The target is the toxin HicA from the Parcubacteria group: MPKKLSNWVFRDVVGFLKAHGFGLHRVRGSEHFYKGVYGGEQRLVSVPFHGSKPIKPGTIKSIIVQSGIPETEWRADK

The starting design is a minibinder of 80 residues: MTKQERLELLSDILVRYGEGEASREDIAELIRMLRELKALRPRYARQADRLIEIMREGRELNDAEIAALNNLIYEYVEAQ

Backbone model:
């Protein structure tokens, strides 16, 4: 199911990361840190959890950058 | 079961709880974990007790309480 990136909730982000081989590495405060490899580079992605609220667009952009996975792949997912 | 796998299992339960989707079994598992943590790391006993009380009352955790529960899950997994 395609979703606008501005409407992604925590479960959407984590689901995408897991589908790309990322695994939960650490939790601290509101942050869940997912670790994986993309393009031969190790990546660490911080994903905040605030219940069922959508993740803010600026945070989504930061998540995409941290993942190293091109925005086009994020937008094409589901 | 590895530490990472245990962390993922407990984190998934916390996420379900924060989303209003936790089953009674999920909540019991979190409470069980918090009780074990009290024995392993007594310094967290008061914080664990407060979280247990909230869960038994059935109210939602606020953001600070979610963060505290996240921290205690990590400490529990590291203490294994």
């Amino acid at each position: 199911m395609p979703k606008k990136l501005s409407n992604w909730v925590f479960r959407d982000v984590v689901g995408f990361l897991k589908a790309h081989g990322f695994g939960l590495h650490r939790v601290r405060g509101s942050e869940h840190f997912y670790k994986g490899v993309y393009g031969g580079e190790q990546r660490l992605v911080s994903v905040p959890f605030h219940g069922s609220k959508p993740i803010k667009p600026g945070t989504i952009k930061s998540i995409i950058v941290q993942s190293g996975i091109p925005e086009t792949e994020w937008r094409a997912d589901k | 079961m590895t530490k990472q796998e245990r962390l993922e299992l407990l984190s998934d339960i916390l996420v379900r709880y924060g989303e209003g989707e936790a089953s009674r079994e999920d909540i019991a598992e979190l409470i069980r974990m918090l009780r074990e943590l009290k024995a392993l790391r007594p310094r967290y006993a008061r914080q664990a007790d407060r979280l247990i009380e909230i869960m038994r009352e059935g109210r939602e955790l606020n953001d600070a309480e979610i963060a505290a529960l996240n921290n205690l899950i990590y400490e529990y997994v590291e203490a294994q």

The site on HicA spans strand residues L24 to R28 and H32, helix residues F10, R11 and K18, and loops at G29 to S30 and F49 to S52. All structures and binding outcomes here are predictions from modelled complexes, with nothing measured.

From binder helix 1, L7 and E8 lie against target L24, L14 and V15 meet target F49, and S11 hydrogen bonds to target H32, while D12 and E19 form salt bridges with target K18 and R11, respectively. From binder helix 4, I66 also touches target F49, while A67, N70, N71 and Y74 line the target stretch from R26 to G29. Each candidate makes swaps in the running best, initially the starting design.

Problem: If V15L were made, would predicted binding to the target suffer?

Solution: Yes, it would suffer. In helix 1, binder V15 nestles against the rings of target F10 and F49. With leucine, the binder has no reliable modelled position, which suggests that a longer side chain fits this spot poorly despite being hydrophobic.

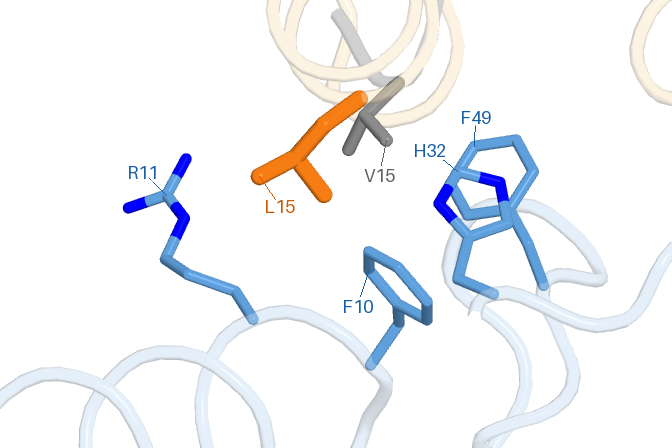
V15L is shown by target F10, R11, H32 and F49, with the old side chain gray, the new one orange and target residues blue. Each close-up shows one of several predicted models, with close polar atoms joined by dashes; the text goes by what most predictions agree on, which may be fewer bonds.

Problem: Could you say whether, after L14Y, the binder is expected to attach better than before?

Solution: No, it is expected to attach less well. Binder L14 rests on target F49, and the tyrosine version cannot be placed with confidence. A bulky ring with a polar tip may crowd this part of helix 1.

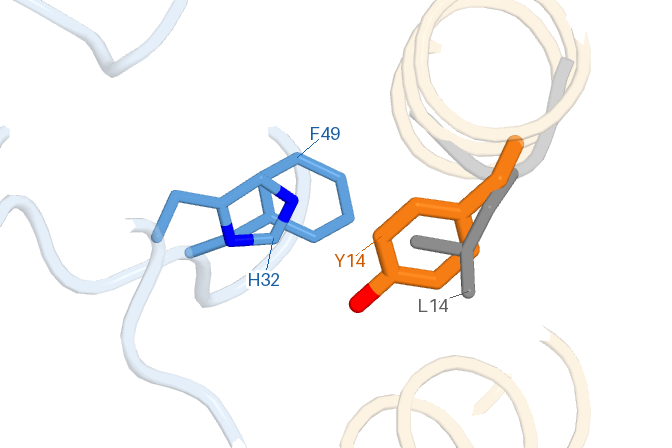
L14Y is shown with target H32 and F49.

Problem: Judge the Y44V candidate: does predicted binding drop?

Solution: No, it climbs sharply, and Y44V joins the running best. Position 44 lies in a binder loop, where neither side chain keeps contact with the target. Binder N70 gains packing against target H32, but the contacts do not explain so large a gain.

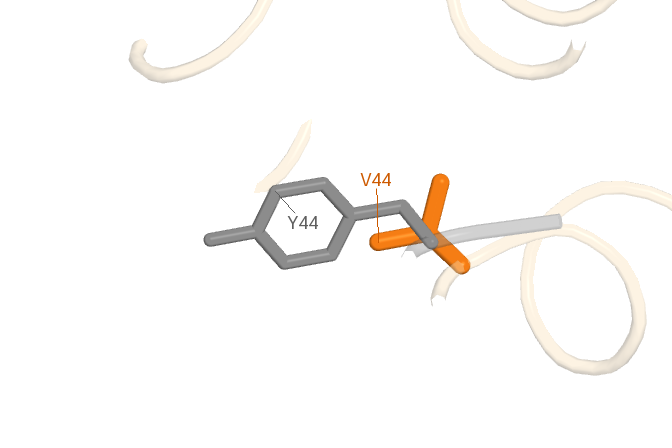
Y44V is shown with no target residue near enough to draw.

Problem: If N70H and Y74K were made, would modelled binding suffer?

Solution: Yes, it would suffer badly. In helix 4, binder N70 hydrogen bonds to target H32 and the G29 backbone, while binder Y74 lies on target R26 and V27. The new complex is uncertain. Histidine may fail to reproduce the amide's bonds, and lysine may be repelled by target R26, but the effects cannot be separated.

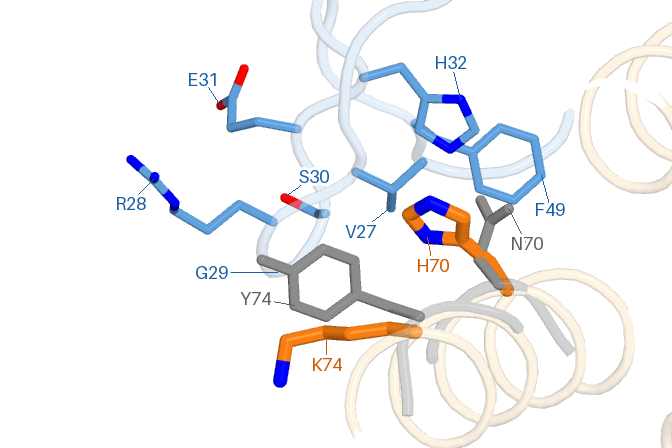
N70H and Y74K are shown by target V27 to H32 and F49, with the old binder laid onto the new pose.

Problem: After L14I and G18E, is the binder predicted to attach better?

Solution: No, it is predicted to attach far less well, and no dependable arrangement emerges. Beforehand, binder L14 meets target F49, and binder G18 grazes target F49, G51 and S52. Glutamate may lack room beside that loop, or isoleucine's branching near the backbone may suit helix 1 poorly.

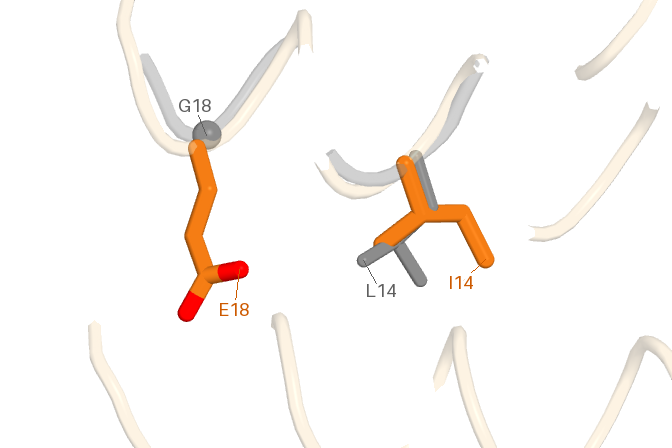
L14I and G18E are shown with the old binder overlaid on the new pose and no target residue in drawing range.

Problem: Judge the candidate with L14G and M55L: does computed binding drop?

Solution: No, it climbs, and both swaps are carried forward. Glycine only brushes target F49, where leucine was packed, and binder position 55 in helix 3 has no lasting target contact either way. Binder I66 gains contact with target H50, while binder N70 stops packing against target H32. Removing bulk may let the binder settle differently, though M55L could contribute through the fold.

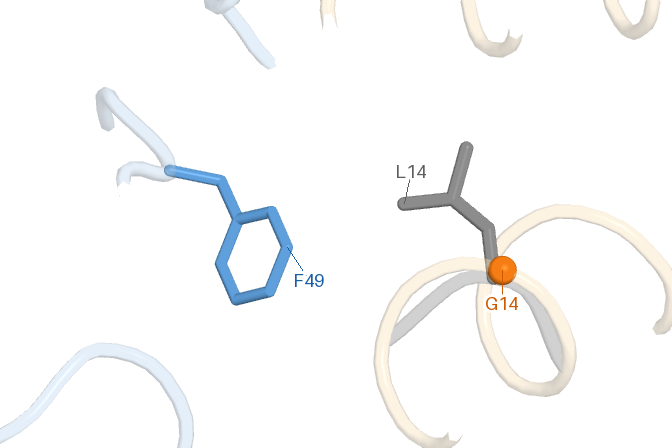
L14G is shown beside target F49.

Problem: If V15W were made, would predicted binding suffer?

Solution: Yes, it would suffer greatly. Tryptophan replaces the compact binder valine against target F10 and F49, and the complex becomes unreliable. Aromatic neighbours do not guarantee room for another ring, and as with leucine, poor fit is a plausible cause.

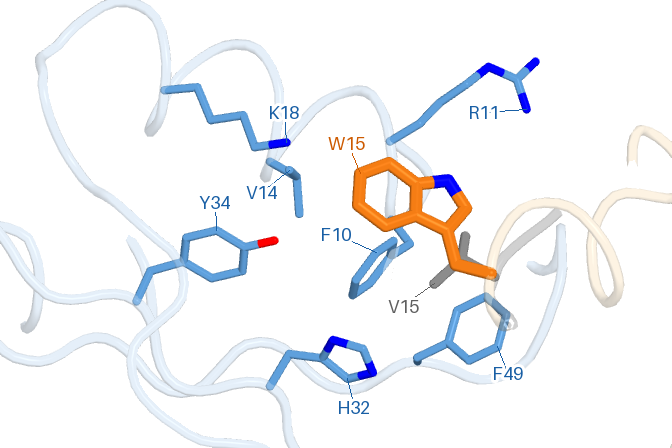
V15W is shown among target residues including F10, K18, H32 and F49.

Problem: Could you say whether E19Q with A67L is expected to make the binder attach better?

Solution: No, it is expected to attach much less well. Binder E19 pairs with target R11 and touches F49, while binder A67 sits against target G29. The candidate has no trustworthy pose. Neutral glutamine cannot keep a salt bridge, and leucine may be too large so near the target backbone, so either could be responsible.

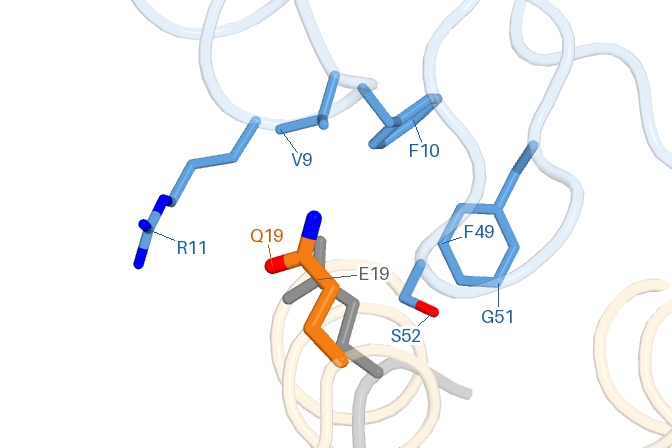
E19Q is shown with target residues including F10, R11 and F49.

Problem: Judge the Y74F candidate: does predicted binding drop?

Solution: No, it holds about steady, and the running best is unchanged. Binder Y74 now leans on target R26, and phenylalanine keeps that contact while also reaching target V27. The tyrosine hydroxyl therefore seems to add little in this design.

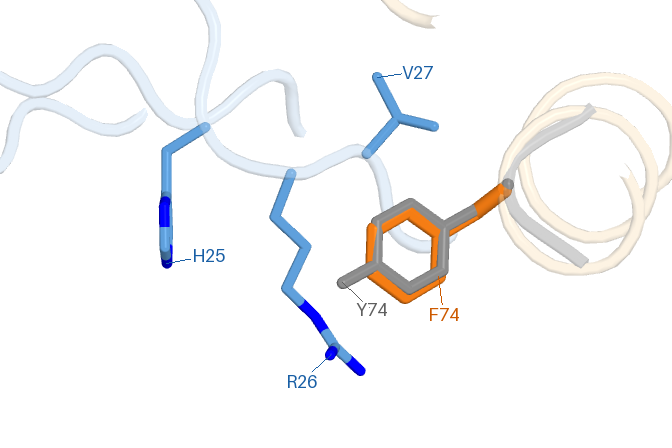
Y74F is shown by target H25, R26 and V27.

Problem: If L7I and E19K were made, would computed binding suffer?

Solution: Yes, severely. Binder L7 covers target L24 and R26, and binder E19 forms its salt bridge with target R11. After the swaps, the binder's placement is unclear. Lysine would put a positive charge beside arginine, and isoleucine may fit the strand less well, but neither is tested alone.

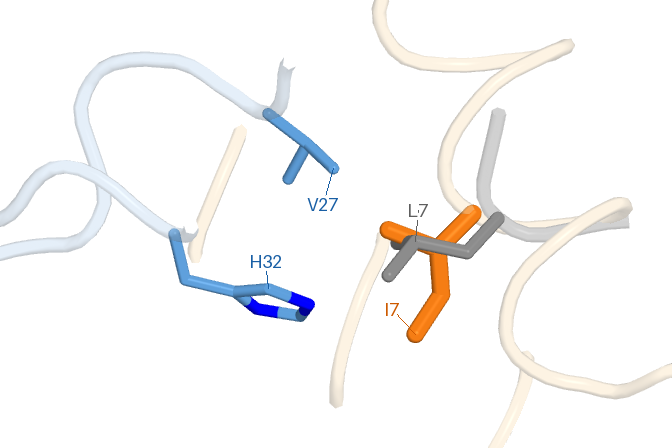
L7I is shown near target V27 and H32, with the old binder laid onto the new pose.

Problem: After Q4K and Y74Q, is the binder predicted to attach better?

Solution: Yes, it is predicted to attach better, and both swaps enter the running best. Binder Q74 retains the contact with target R26 and adds a hydrogen bond to the backbone of target V27. An amide suits the exposed backbone of a strand, so this bond may help. Binder Q4 skims target G23 and L24, and K4 skims only L24, but a contribution from lysine cannot be excluded.

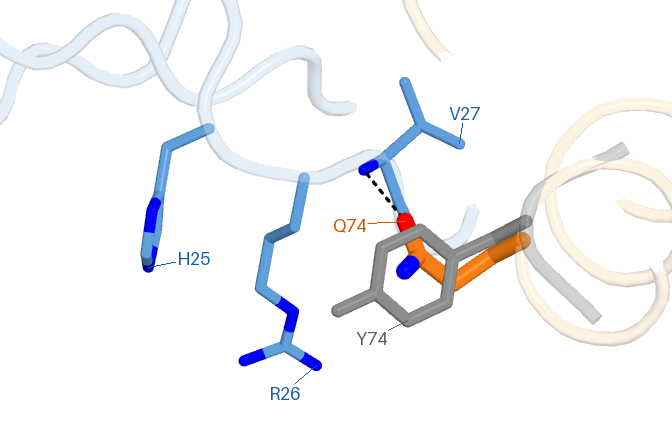
Y74Q is shown by target H25, R26 and V27.

Problem: Judge the Q74S candidate: does modelled binding drop?

Solution: Yes, it drops steeply. Binder position 74 loses both target R26 and the bond to the V27 backbone, leaving only glancing contact with target K18, L24 and Y34. Binder N70 also loses its hydrogen bond to target H32. Serine is polar but probably too short to reach glutamine's partners, and its new neighbours suggest that the binder shifts.

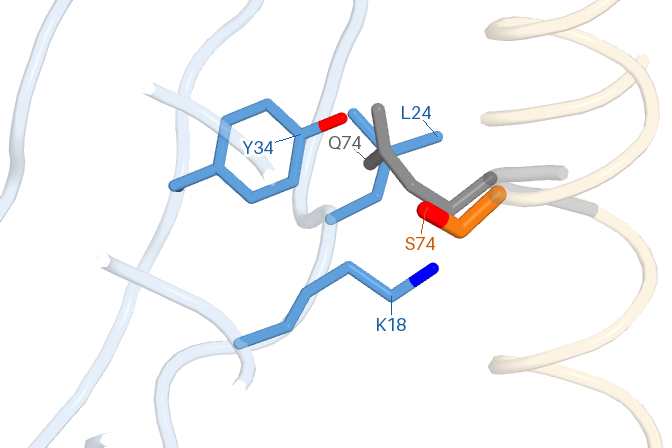
Q74S is shown by target K18, L24 and Y34, with the old binder overlaid on the new pose.

Problem: If V15F and S23T were made, would predicted binding suffer?

Solution: Yes, it would suffer heavily, with no convincing complex. Binder V15 fits against target F10 and F49, whereas binder S23 lies in a loop without a regular target partner. An oversized phenylalanine would agree with the leucine and tryptophan results, although S23T may share the blame.

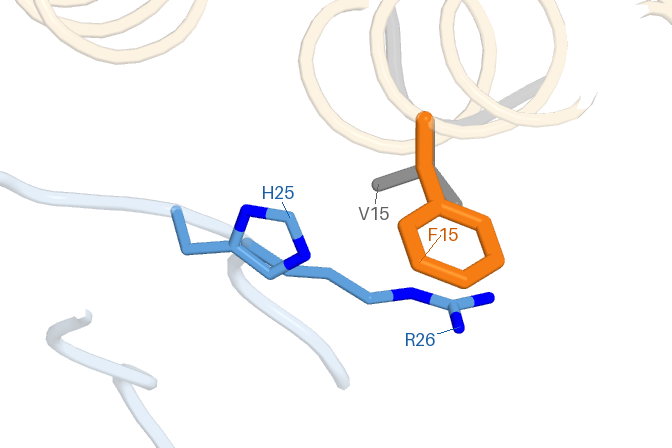
V15F is shown near target H25 and R26, with the old binder laid onto the new pose.

Problem: Could you say whether, after L51A and D63L, the binder is expected to attach better?

Solution: No, it is expected to attach far less well, and its position is uncertain. In the running best, binder D63 in helix 4 hydrogen bonds to target H50, which a leucine side chain cannot do. Binder L51 in helix 3 makes no consistent target contact, but shrinking it might loosen the fold. Either swap could account for the decline.

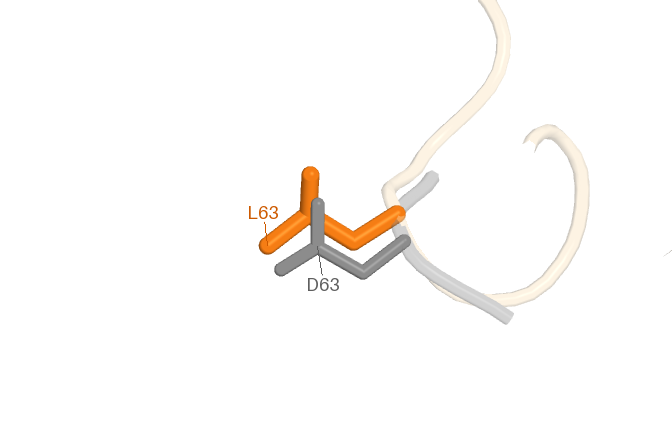
D63L is shown with the old binder overlaid on the new pose and no target residue close enough to draw.

Problem: Judge the V15A candidate: does predicted binding drop?

Solution: Yes, it drops a long way, and no reliable pose remains. Alanine probably leaves a gap where binder V15 meets target F10 and F49. Since larger side chains also fare poorly, this patch appears to select for valine's size and shape.

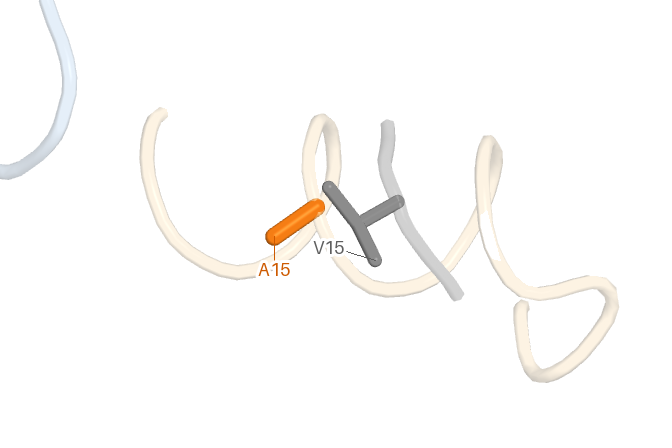
V15A is shown with the old binder laid onto the new pose and no target residue in drawing range.

Problem: If E21R and R50E were made, would computed binding suffer?

Solution: No, it would hold roughly steady, and neither swap is kept. Binder E21, in a loop, scarcely reaches target R11. Arginine packs against it but brings like charges together, effects that may offset each other. Binder position 50 in helix 3 has no stable target contact before or after, and binder E8 gains contact with target L24.

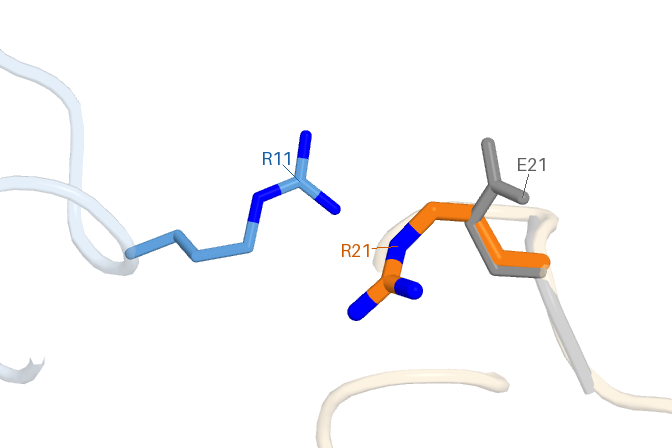
E21R is shown beside target R11.

Problem: After A67S, is the binder predicted to attach better than before?

Solution: No, it is predicted to attach about as before, so alanine stays. Both side chains at binder position 67 rest against target G29. Serine seems small enough for this close approach, but its hydroxyl gains no hydrogen bond to the target.

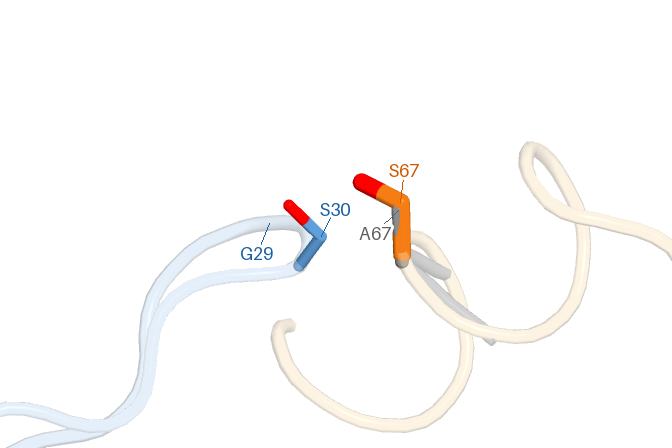
A67S is shown by target G29 and S30.

The best design overall carries Q4K, L14G, Y44V, M55L and Y74Q, has a confidently modelled interface, and ranks far above the start in predicted binding: MTKKERLELLSDIGVRYGEGEASREDIAELIRMLRELKALRPRVARQADRLIEILREGRELNDAEIAALNNLIQEYVEAQ

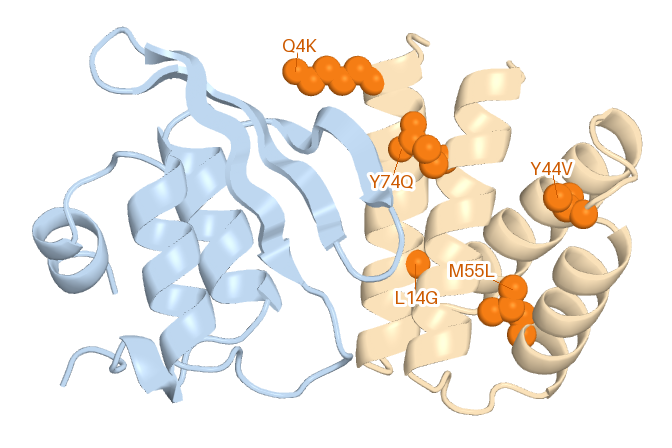
The whole final complex is shown with the target pale blue, the binder pale orange and side chains that differ from the start as orange spheres.

The predictions favor a binder that meets HicA with helices 1 and 4. On helix 1, the clearest preference is for valine at 15, against target F10 and F49. The favored design also keeps leucine at 7 on target L24 and R26, serine at 11 bonded to target H32, and acidic side chains at 8 and 12 for target K18 and at 19 for target R11. It has glycine at binder positions 14 and 18, though the support for each comes from paired swaps.

On helix 4, the predictions favor polar side chains that reach their partners: binder D63 to target H50, binder N70 to target H32, binder N70 and N71 to the target G29 backbone, and binder Q74 to the target V27 backbone. Binder I66 supplies hydrophobic contact with target F49 and H50, and either alanine or serine serves at binder position 67. Away from the interface, valine is strongly favored over tyrosine at binder position 44.

In the binder, the predictions argue against larger or smaller side chains at 15, tyrosine at 14 and serine at 74. With less certainty, because those swaps come in pairs, they also disfavor removing the negative charge at 19 or replacing the hydrogen bonding side chains at 63 and 70.